# Nanobody variants against an Acidobacteriota four helix bundle protein

Target, a four helix bundle protein from an Acidobacteriota bacterium: MAAEGKRIKSFEDLFIFREARELAKLVYAFTRQGPAAKDWGFVDQIRRSAVSVLSNIAEGFDRQSRPEFIRALFIARGSCAEVRAQLLVVLDQKYLPAKDHEEMSARCRRLSAGIYNLIRHLRRPISAKITNA

Starting nanobody (numbered sequentially, like the target): EVQLVESGGGLVQAGGSLRLSCAASGRTLFMFVMGWFRQAPGKERTFVARIDNTGVSTYYADSVKGRFTISRDNAKNTVYLQMNSLKPEDTAIYYCAAFRSYDDFTNVDYWGQGTQVTVSS

Folding the sequences together gives this model.
Amino acid sequence: MAAEGKRIKSFEDLFIFREARELAKLVYAFTRQGPAAKDWGFVDQIRRSAVSVLSNIAEGFDRQSRPEFIRALFIARGSCAEVRAQLLVVLDQKYLPAKDHEEMSARCRRLSAGIYNLIRHLRRPISAKITNA
Amino acid sequence: EVQLVESGGGLVQAGGSLRLSCAASGRTLFMFVMGWFRQAPGKERTFVARIDNTGVSTYYADSVKGRFTISRDNAKNTVYLQMNSLKPEDTAIYYCAAFRSYDDFTNVDYWGQGTQVTVSS
Repeated sequence: MAAEGKRIKSFEDLFIFREARELAKLVYAFTRQGPAAKDWGFVDQIRRSAVSVLSNIAEGFDRQSRPEFIRALFIARGSCAEVRAQLLVVLDQKYLPAKDHEEMSARCRRLSAGIYNLIRHLRRPISAKITNA
Repeated sequence: EVQLVESGGGLVQAGGSLRLSCAASGRTLFMFVMGWFRQAPGKERTFVARIDNTGVSTYYADSVKGRFTISRDNAKNTVYLQMNSLKPEDTAIYYCAAFRSYDDFTNVDYWGQGTQVTVSS
């Protein structure tokens, strides 16, 4: 559960899950139509990375084990970094206007920071030796 | 930034219909939750309708429910308001609005310049 003892009854209630879900919605939206849509290999890759963020948050939450939740959150943060890296391909290929790319990249950075803040909250100190890959 | 330009306003008889359009430039509309607001003379701007990034979820003010339909065409970078069964109290300047947030609609991030709708008796 959440380390704060709040009444979070499901992973859908987590701020980081809602942000990860929104990121996935935006990735699907810009890859469904427009310049990126026919780049099928890239579309498949970035969609998988975006879905992996929310999936790992949900899986870790439902294990109901603080160490396992932390481990899954590190994996989710890694997938978030993959999306941010793939957004550089989006920029270079001009698949989005620059301002839209900036906003999507900023969402990835905020999500990564939010995941890390939750990890720090769940552990003291957060320099933990958790490696998940 | 995004520029939002409304069109389709005009004078119409009560019971008539109008379709408003809001074309966006500078940004891709699917990045935003989109809405319509209206402002009658001497009154505050009030909410009319909102549609999520994908077009699946819509929300309407009670005063327009069943008469107005918000929609979006992300390929054309445009949002629409279909207004049917118009009443004189629908007379207002109609504004297109964009929200960067998907779940906090307290503040509009970008406004259009507005289009006048006048419904005569």

All structures and outcomes here were predicted by computation, and none was checked by experiment.

## Phenylalanine 30 to isoleucine, asparagine 53 to leucine, arginine 100 to tyrosine

In the binder, Phe30 (CDR1) packed against target Ala29, Phe30 and Leu96, Asn53 (CDR2) grazed target Glu22 and Leu26, and the backbone of Arg100 (CDR3) hydrogen-bonded to target Arg107. Predicted binding was judged far worse than for the parent, the best design so far. The variant could not be placed reliably, and no single mutation could be blamed.

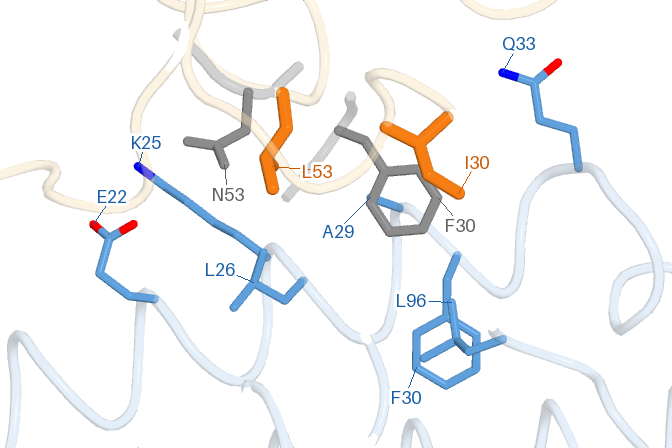
Phenylalanine 30 to isoleucine and asparagine 53 to leucine, with old side chains gray, new ones orange, and target residues including Leu26, Ala29 and Leu96 blue. Throughout, dashed lines are the polar contacts of just the one model drawn; the description keeps to bonds found in a majority of the models.

## Arginine 27 to asparagine, arginine 100 to asparagine, tyrosine 102 to glutamate

Binder Arg27 (CDR1) formed salt bridges with target Asp100 and Glu103, and Arg100 bonded to target Arg107. Binder Tyr102 (CDR3) lay against target Arg18, Glu19 and Glu22, hydrogen-bonding to the first two. On this prediction, the mutations would make binding much weaker. No dependable pose emerged; adding negative charge near acidic target residues may have contributed.

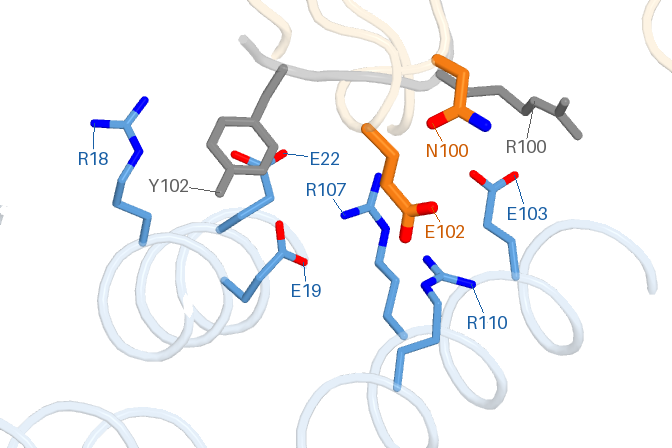
Tyrosine 102 to glutamate and arginine 100 to asparagine, overlaid on the parent's pose near target Glu19, Glu22 and Arg107.

## Phenylalanine 30 to tyrosine

Binder Phe30 sat on the nonpolar patch of target Ala29, Phe30 and Leu96. Put simply, tyrosine was predicted to make the binder stick less tightly. Its position was uncertain, but the added hydroxyl probably suited this greasy surface poorly.

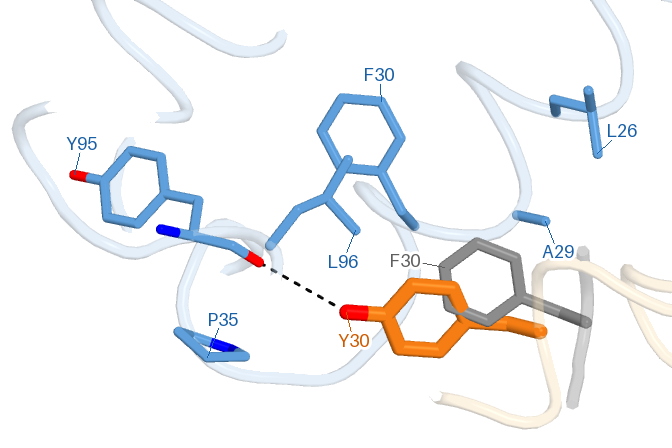
Phenylalanine 30 to tyrosine beside target Ala29, Phe30 and Leu96.

## Threonine 28 to alanine, asparagine 53 to lysine, tyrosine 102 to phenylalanine

Binder Thr28 (CDR1) hydrogen-bonded to target Asp100 through backbone and side chain. Binder Asn53 brushed target Glu22 and Leu26, and Tyr102 bonded to target Arg18 and Glu19. Relative to the parent, predicted binding deteriorated sharply, and the complex was poorly defined. Losing two hydroxyls plausibly cost hydrogen bonds, though the mutations' effects were inseparable.

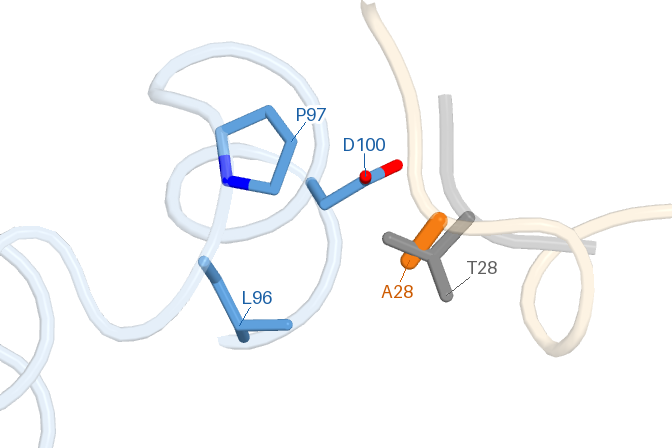
Threonine 28 to alanine beside target Leu96, Pro97 and Asp100.

## Arginine 27 to phenylalanine

Binder Arg27 rested on target Lys99 and Asp100 and paired with the charges of Asp100 and Glu103. Carrying phenylalanine, the binder formed a much weaker modelled interaction than the parent. No trustworthy contacts could be read, but an uncharged ring cannot form salt bridges, which likely mattered.

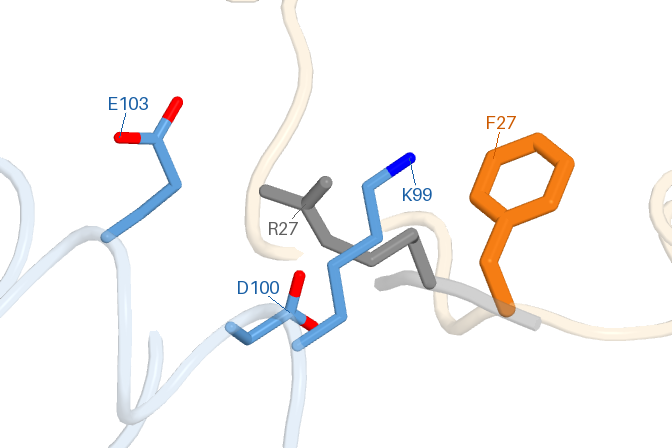
Arginine 27 to phenylalanine beside target Lys99, Asp100 and Glu103.

## Arginine 27 to histidine

Binder Arg27 bridged the carboxylates of target Asp100 and Glu103. Next to the parent, the histidine variant was predicted to bind far worse, with no settled orientation. Histidine is shorter and mostly neutral, so it probably could not engage both acids.

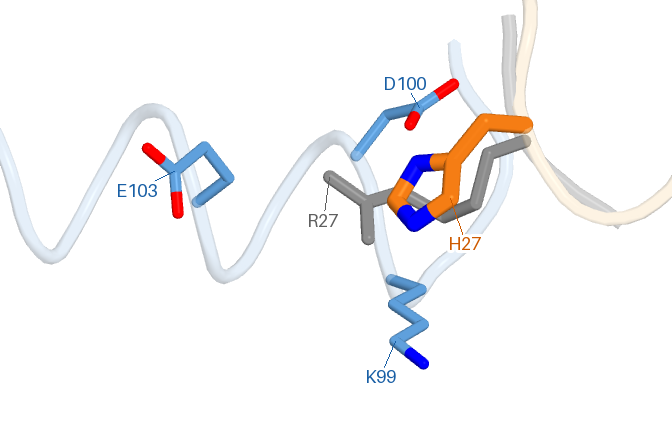
Arginine 27 to histidine near target Lys99, Asp100 and Glu103.

## Glycine 26 to arginine, arginine 27 to threonine, tyrosine 102 to leucine

Binder Gly26 (CDR1) had no consistent target contact, Arg27 held target Asp100 and Glu103, and Tyr102 covered target Arg18, Glu19 and Glu22. Computed binding was judged far worse than the parent's, and the arrangement was unresolved. An arginine one position earlier apparently did not make up for the other two mutations.

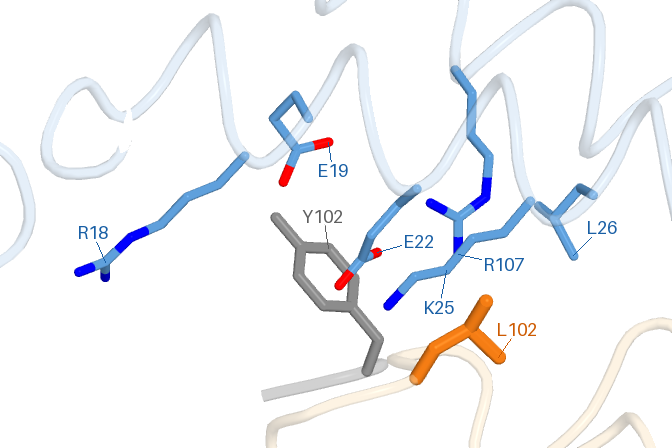
Tyrosine 102 to leucine near target Arg18, Glu19 and Glu22.

## Methionine 31 to tyrosine

Binder Met31 (CDR1) nestled among target Leu26, Asp100, Glu103 and Met104. On this prediction, tyrosine would make binding much weaker. The pose was unreliable; a broad, rigid ring may have been too bulky for a space that accommodated a slim aliphatic chain.

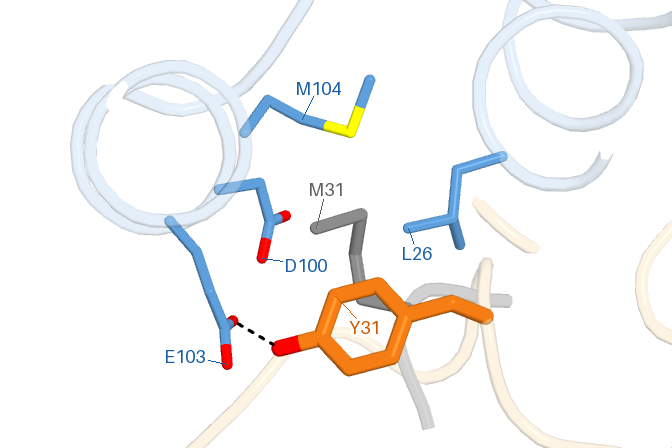
Methionine 31 to tyrosine among target Leu26, Asp100, Glu103 and Met104.

## Arginine 27 to glycine

Binder Arg27 supplied both packing on target Lys99 and salt bridges to Asp100 and Glu103. Put simply, glycine was expected to make the binder stick far less tightly. No convincing complex was obtained, presumably because both interactions went with the side chain.

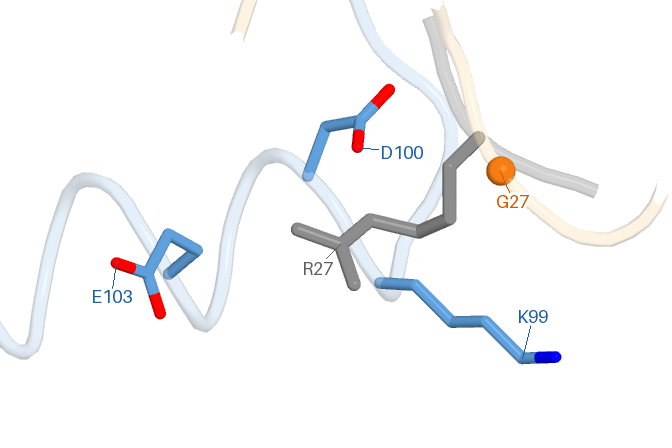
Arginine 27 to glycine beside target Lys99, Asp100 and Glu103.

## Arginine 100 to serine

Binder Arg100 hydrogen-bonded to target Arg107 through its backbone. Relative to the parent, predicted binding deteriorated, and placement became doubtful. Serine could make the same backbone bond, so that contact did not explain the result; arginine's charge near target Glu103 may have been useful.

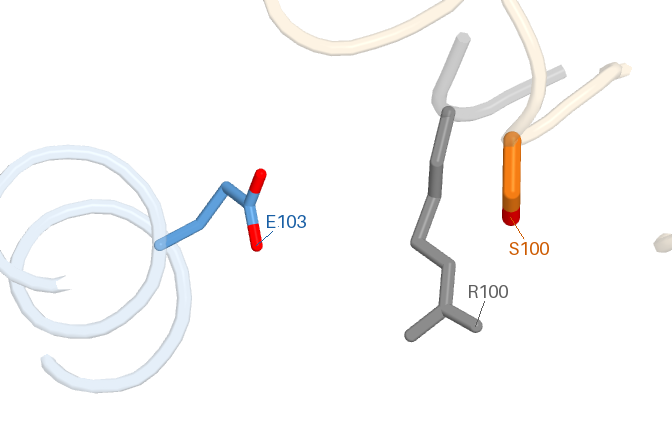
Arginine 100 to serine near target Glu103.

## Phenylalanine 30 to methionine

The ring of binder Phe30 lay against target Ala29, Phe30 and Leu96. Carrying methionine, the binder formed a weaker predicted interaction than the parent, without a clear pose. Together with the tyrosine result, this suggested that the patch preferred a side chain both flat and nonpolar.

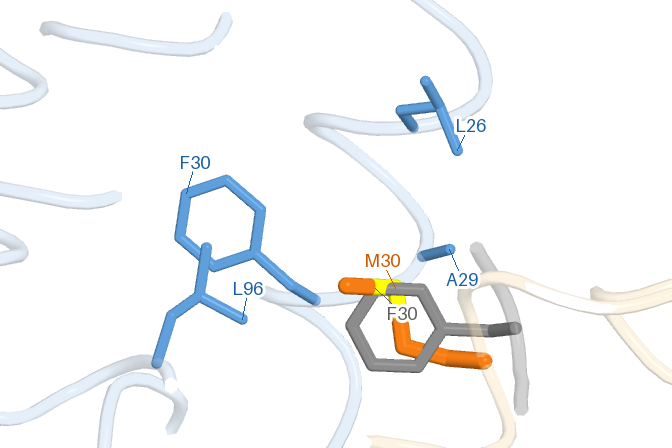
Phenylalanine 30 to methionine beside target Leu26, Ala29, Phe30 and Leu96.

## Arginine 27 to lysine

The guanidinium group of binder Arg27 paired with target Asp100 and Glu103. Next to the parent, the lysine variant was predicted to bind far worse and could not be positioned with confidence. Positive charge alone seemed insufficient; arginine's reach and broad fan of hydrogen-bond donors were probably needed too.

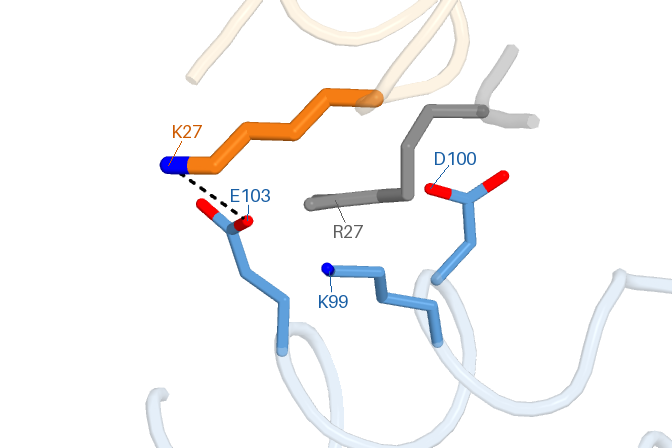
Arginine 27 to lysine near target Lys99, Asp100 and Glu103.

## Threonine 28 to serine

Binder Thr28 gripped target Asp100 with backbone and side-chain hydrogen bonds. The serine variant's predicted binding was judged better, and it became the parent. Ser28 kept both bonds. Elsewhere, binder Thr54 gained packing on target Ala29, while Tyr102 lost a hydrogen bond to target Glu19. Dropping the methyl while keeping the hydroxyl may have let the binder settle differently.

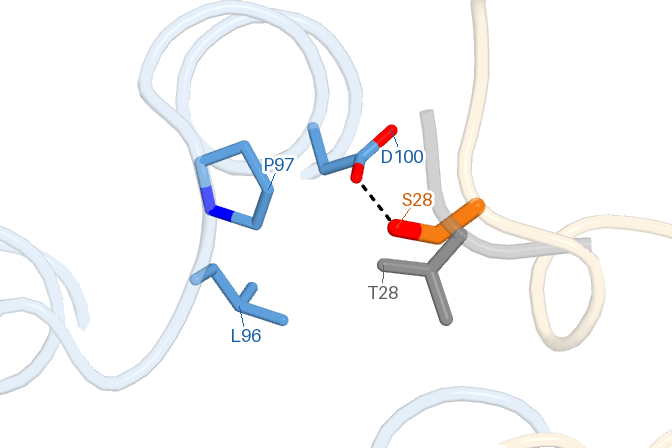
Threonine 28 to serine beside target Leu96, Pro97 and Asp100.

## Arginine 27 to asparagine, phenylalanine 30 to isoleucine, valine 56 to aspartate

In the Ser28 parent, Arg27 paired with target Asp100 and Glu103, Phe30 contacted target Leu26, Ala29, Phe30 and Leu96, and Val56 (CDR2) skimmed target Arg32. On this prediction, the mutations would make binding much weaker. The geometry was indeterminate. Positions 27 and 30 had each been sensitive alone, so little could be concluded about Asp56.

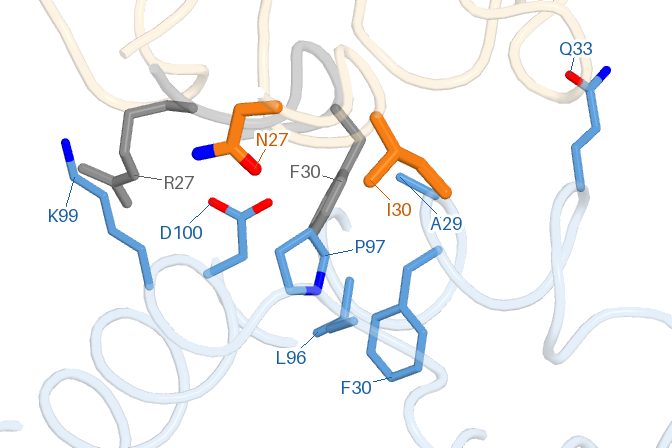
Phenylalanine 30 to isoleucine and arginine 27 to asparagine near target Phe30, Leu96 and Asp100.

## Methionine 31 to leucine, asparagine 53 to glutamate, phenylalanine 99 to glycine

Binder Met31 now packed on target Glu103 and Met104, Asn53 lightly touched target Lys25, Leu26 and Ala29, and Phe99 (CDR3) made no lasting target contact. Put simply, these mutations were predicted to make the binder stick much more tightly, and all three joined Ser28 in the new parent.

Leu31 packed against target Asp100 and Glu103. Glu53 formed a salt bridge with target Lys25 and leaned on Leu26, despite the like charge of nearby Glu22. Gly99 still had no steady contact. Binder Phe30 reached target Met104 and Arg100 paired with target Glu103, while Tyr102 left target Glu22 and Arg27 lay near the positive charge of target Lys99. The new salt bridges and packing plausibly drove the gain, but no mutation was tested alone.

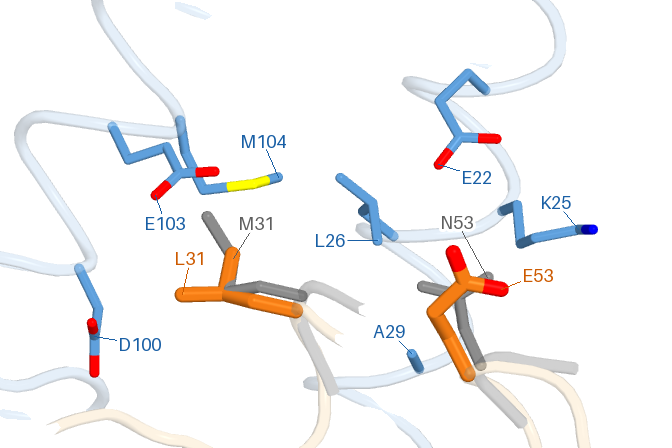
Methionine 31 to leucine and asparagine 53 to glutamate near target Lys25, Leu26, Asp100 and Glu103.

## Arginine 27 to phenylalanine, phenylalanine 30 to tyrosine, threonine 54 to glycine

Binder Arg27 still held target Asp100 and Glu103, Phe30 filled the nonpolar patch around target Leu96, and Thr54 (CDR2) rested on target Lys25, Tyr28 and Ala29. Relative to the parent, predicted binding deteriorated greatly, leaving no credible pose. The first two mutations had each hurt alone, which likely masked any effect of Gly54.

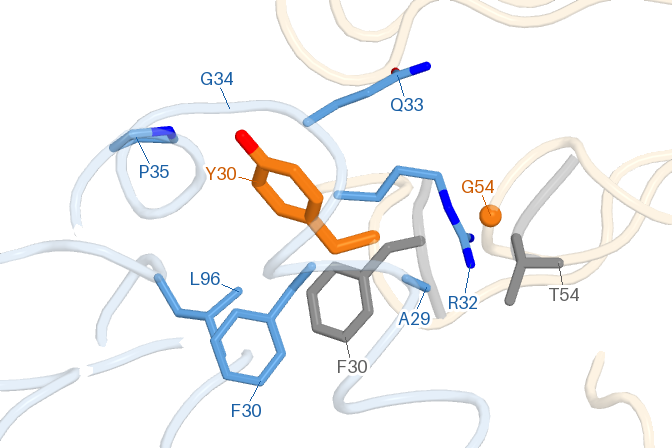
Phenylalanine 30 to tyrosine and threonine 54 to glycine near target Ala29, Phe30 and Leu96.

## Serine 28 to aspartate, leucine 31 to lysine, threonine 54 to tyrosine

Binder Ser28 hydrogen-bonded to target Asp100, Leu31 packed on target Asp100 and Glu103, and Thr54 touched target Lys25, Tyr28 and Ala29. Carrying these mutations, the binder formed a far weaker computed interaction than the parent. Its location was unclear. Repulsion between Asp28 and target Asp100, or crowding by Tyr54, could have contributed.

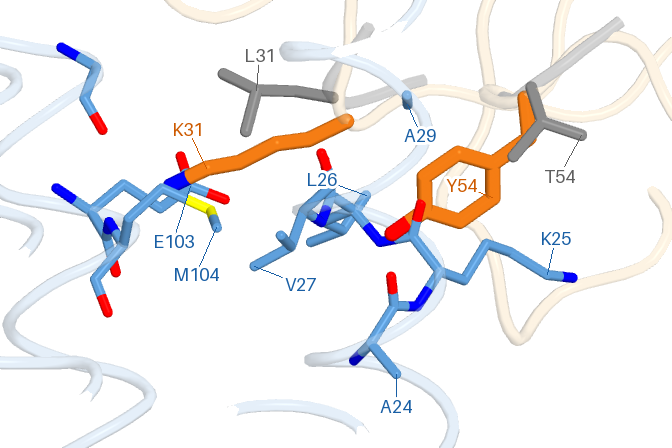
Threonine 54 to tyrosine and leucine 31 to lysine, overlaid on the parent's pose near target Lys25, Ala29, Asp100 and Glu103.

## Phenylalanine 30 to tyrosine, glutamate 53 to methionine, valine 56 to isoleucine

Binder Phe30 occupied the target's nonpolar patch, Glu53 paired with target Lys25, and Val56 just reached target Arg32. Next to the parent, this variant was predicted to bind far worse, with no reliable fit. Losing the salt bridge may have compounded the penalty seen earlier for Tyr30.

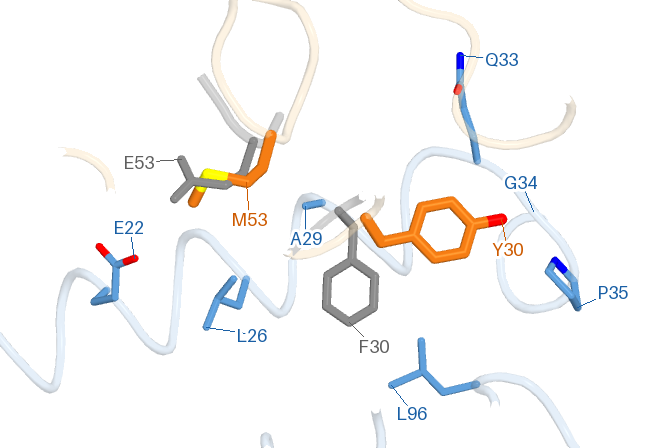
Phenylalanine 30 to tyrosine and glutamate 53 to methionine near target Glu22, Leu26, Ala29 and Leu96.

## The resulting design

The best design carried threonine 28 to serine, methionine 31 to leucine, asparagine 53 to glutamate and phenylalanine 99 to glycine. It was predicted to bind far better than the starting nanobody, with moderate confidence in the modelled interface.

Final sequence: EVQLVESGGGLVQAGGSLRLSCAASGRSLFLFVMGWFRQAPGKERTFVARIDETGVSTYYADSVKGRFTISRDNAKNTVYLQMNSLKPEDTAIYYCAAGRSYDDFTNVDYWGQGTQVTVSS

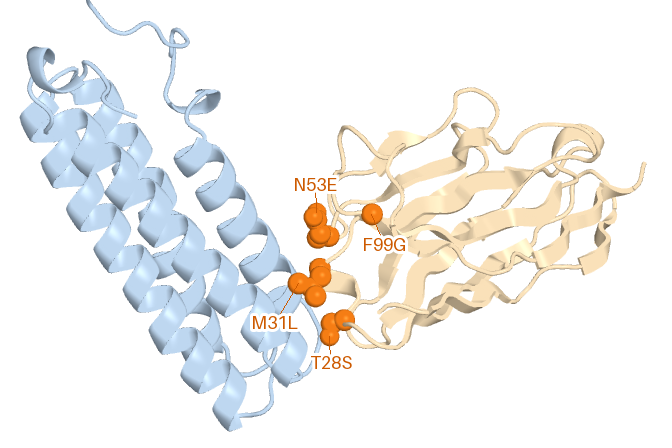
The whole final complex, with the target pale blue, the binder pale orange and the mutated side chains as orange spheres.

## What the predictions favored

The predictions favored an interface built around CDR1. Against target Asp100 and Glu103, they called for arginine at binder position 27, where even lysine fell far short, and a small hydroxyl at 28, preferably serine. The nonpolar surface of target Leu26, Ala29, Phe30, Leu96 and Met104 suited phenylalanine at binder position 30. Position 31 accommodated methionine or leucine.

Around this core, binder Glu53 paired with target Lys25, Thr54 packed on the same helix, and Arg100 paired with target Glu103. Framework Asn74 and Ala75 met target Gln33. Leu31, Glu53 and Gly99 were supported only as a set, and Tyr102, never mutated alone, was no longer among the main contacts.

The predictions argued against replacing binder Arg27, Phe30 or Arg100 and against a bulky ring at 31. Less certainly, they discouraged removing the hydroxyl at 28 or putting an acid there, opposite target Asp100.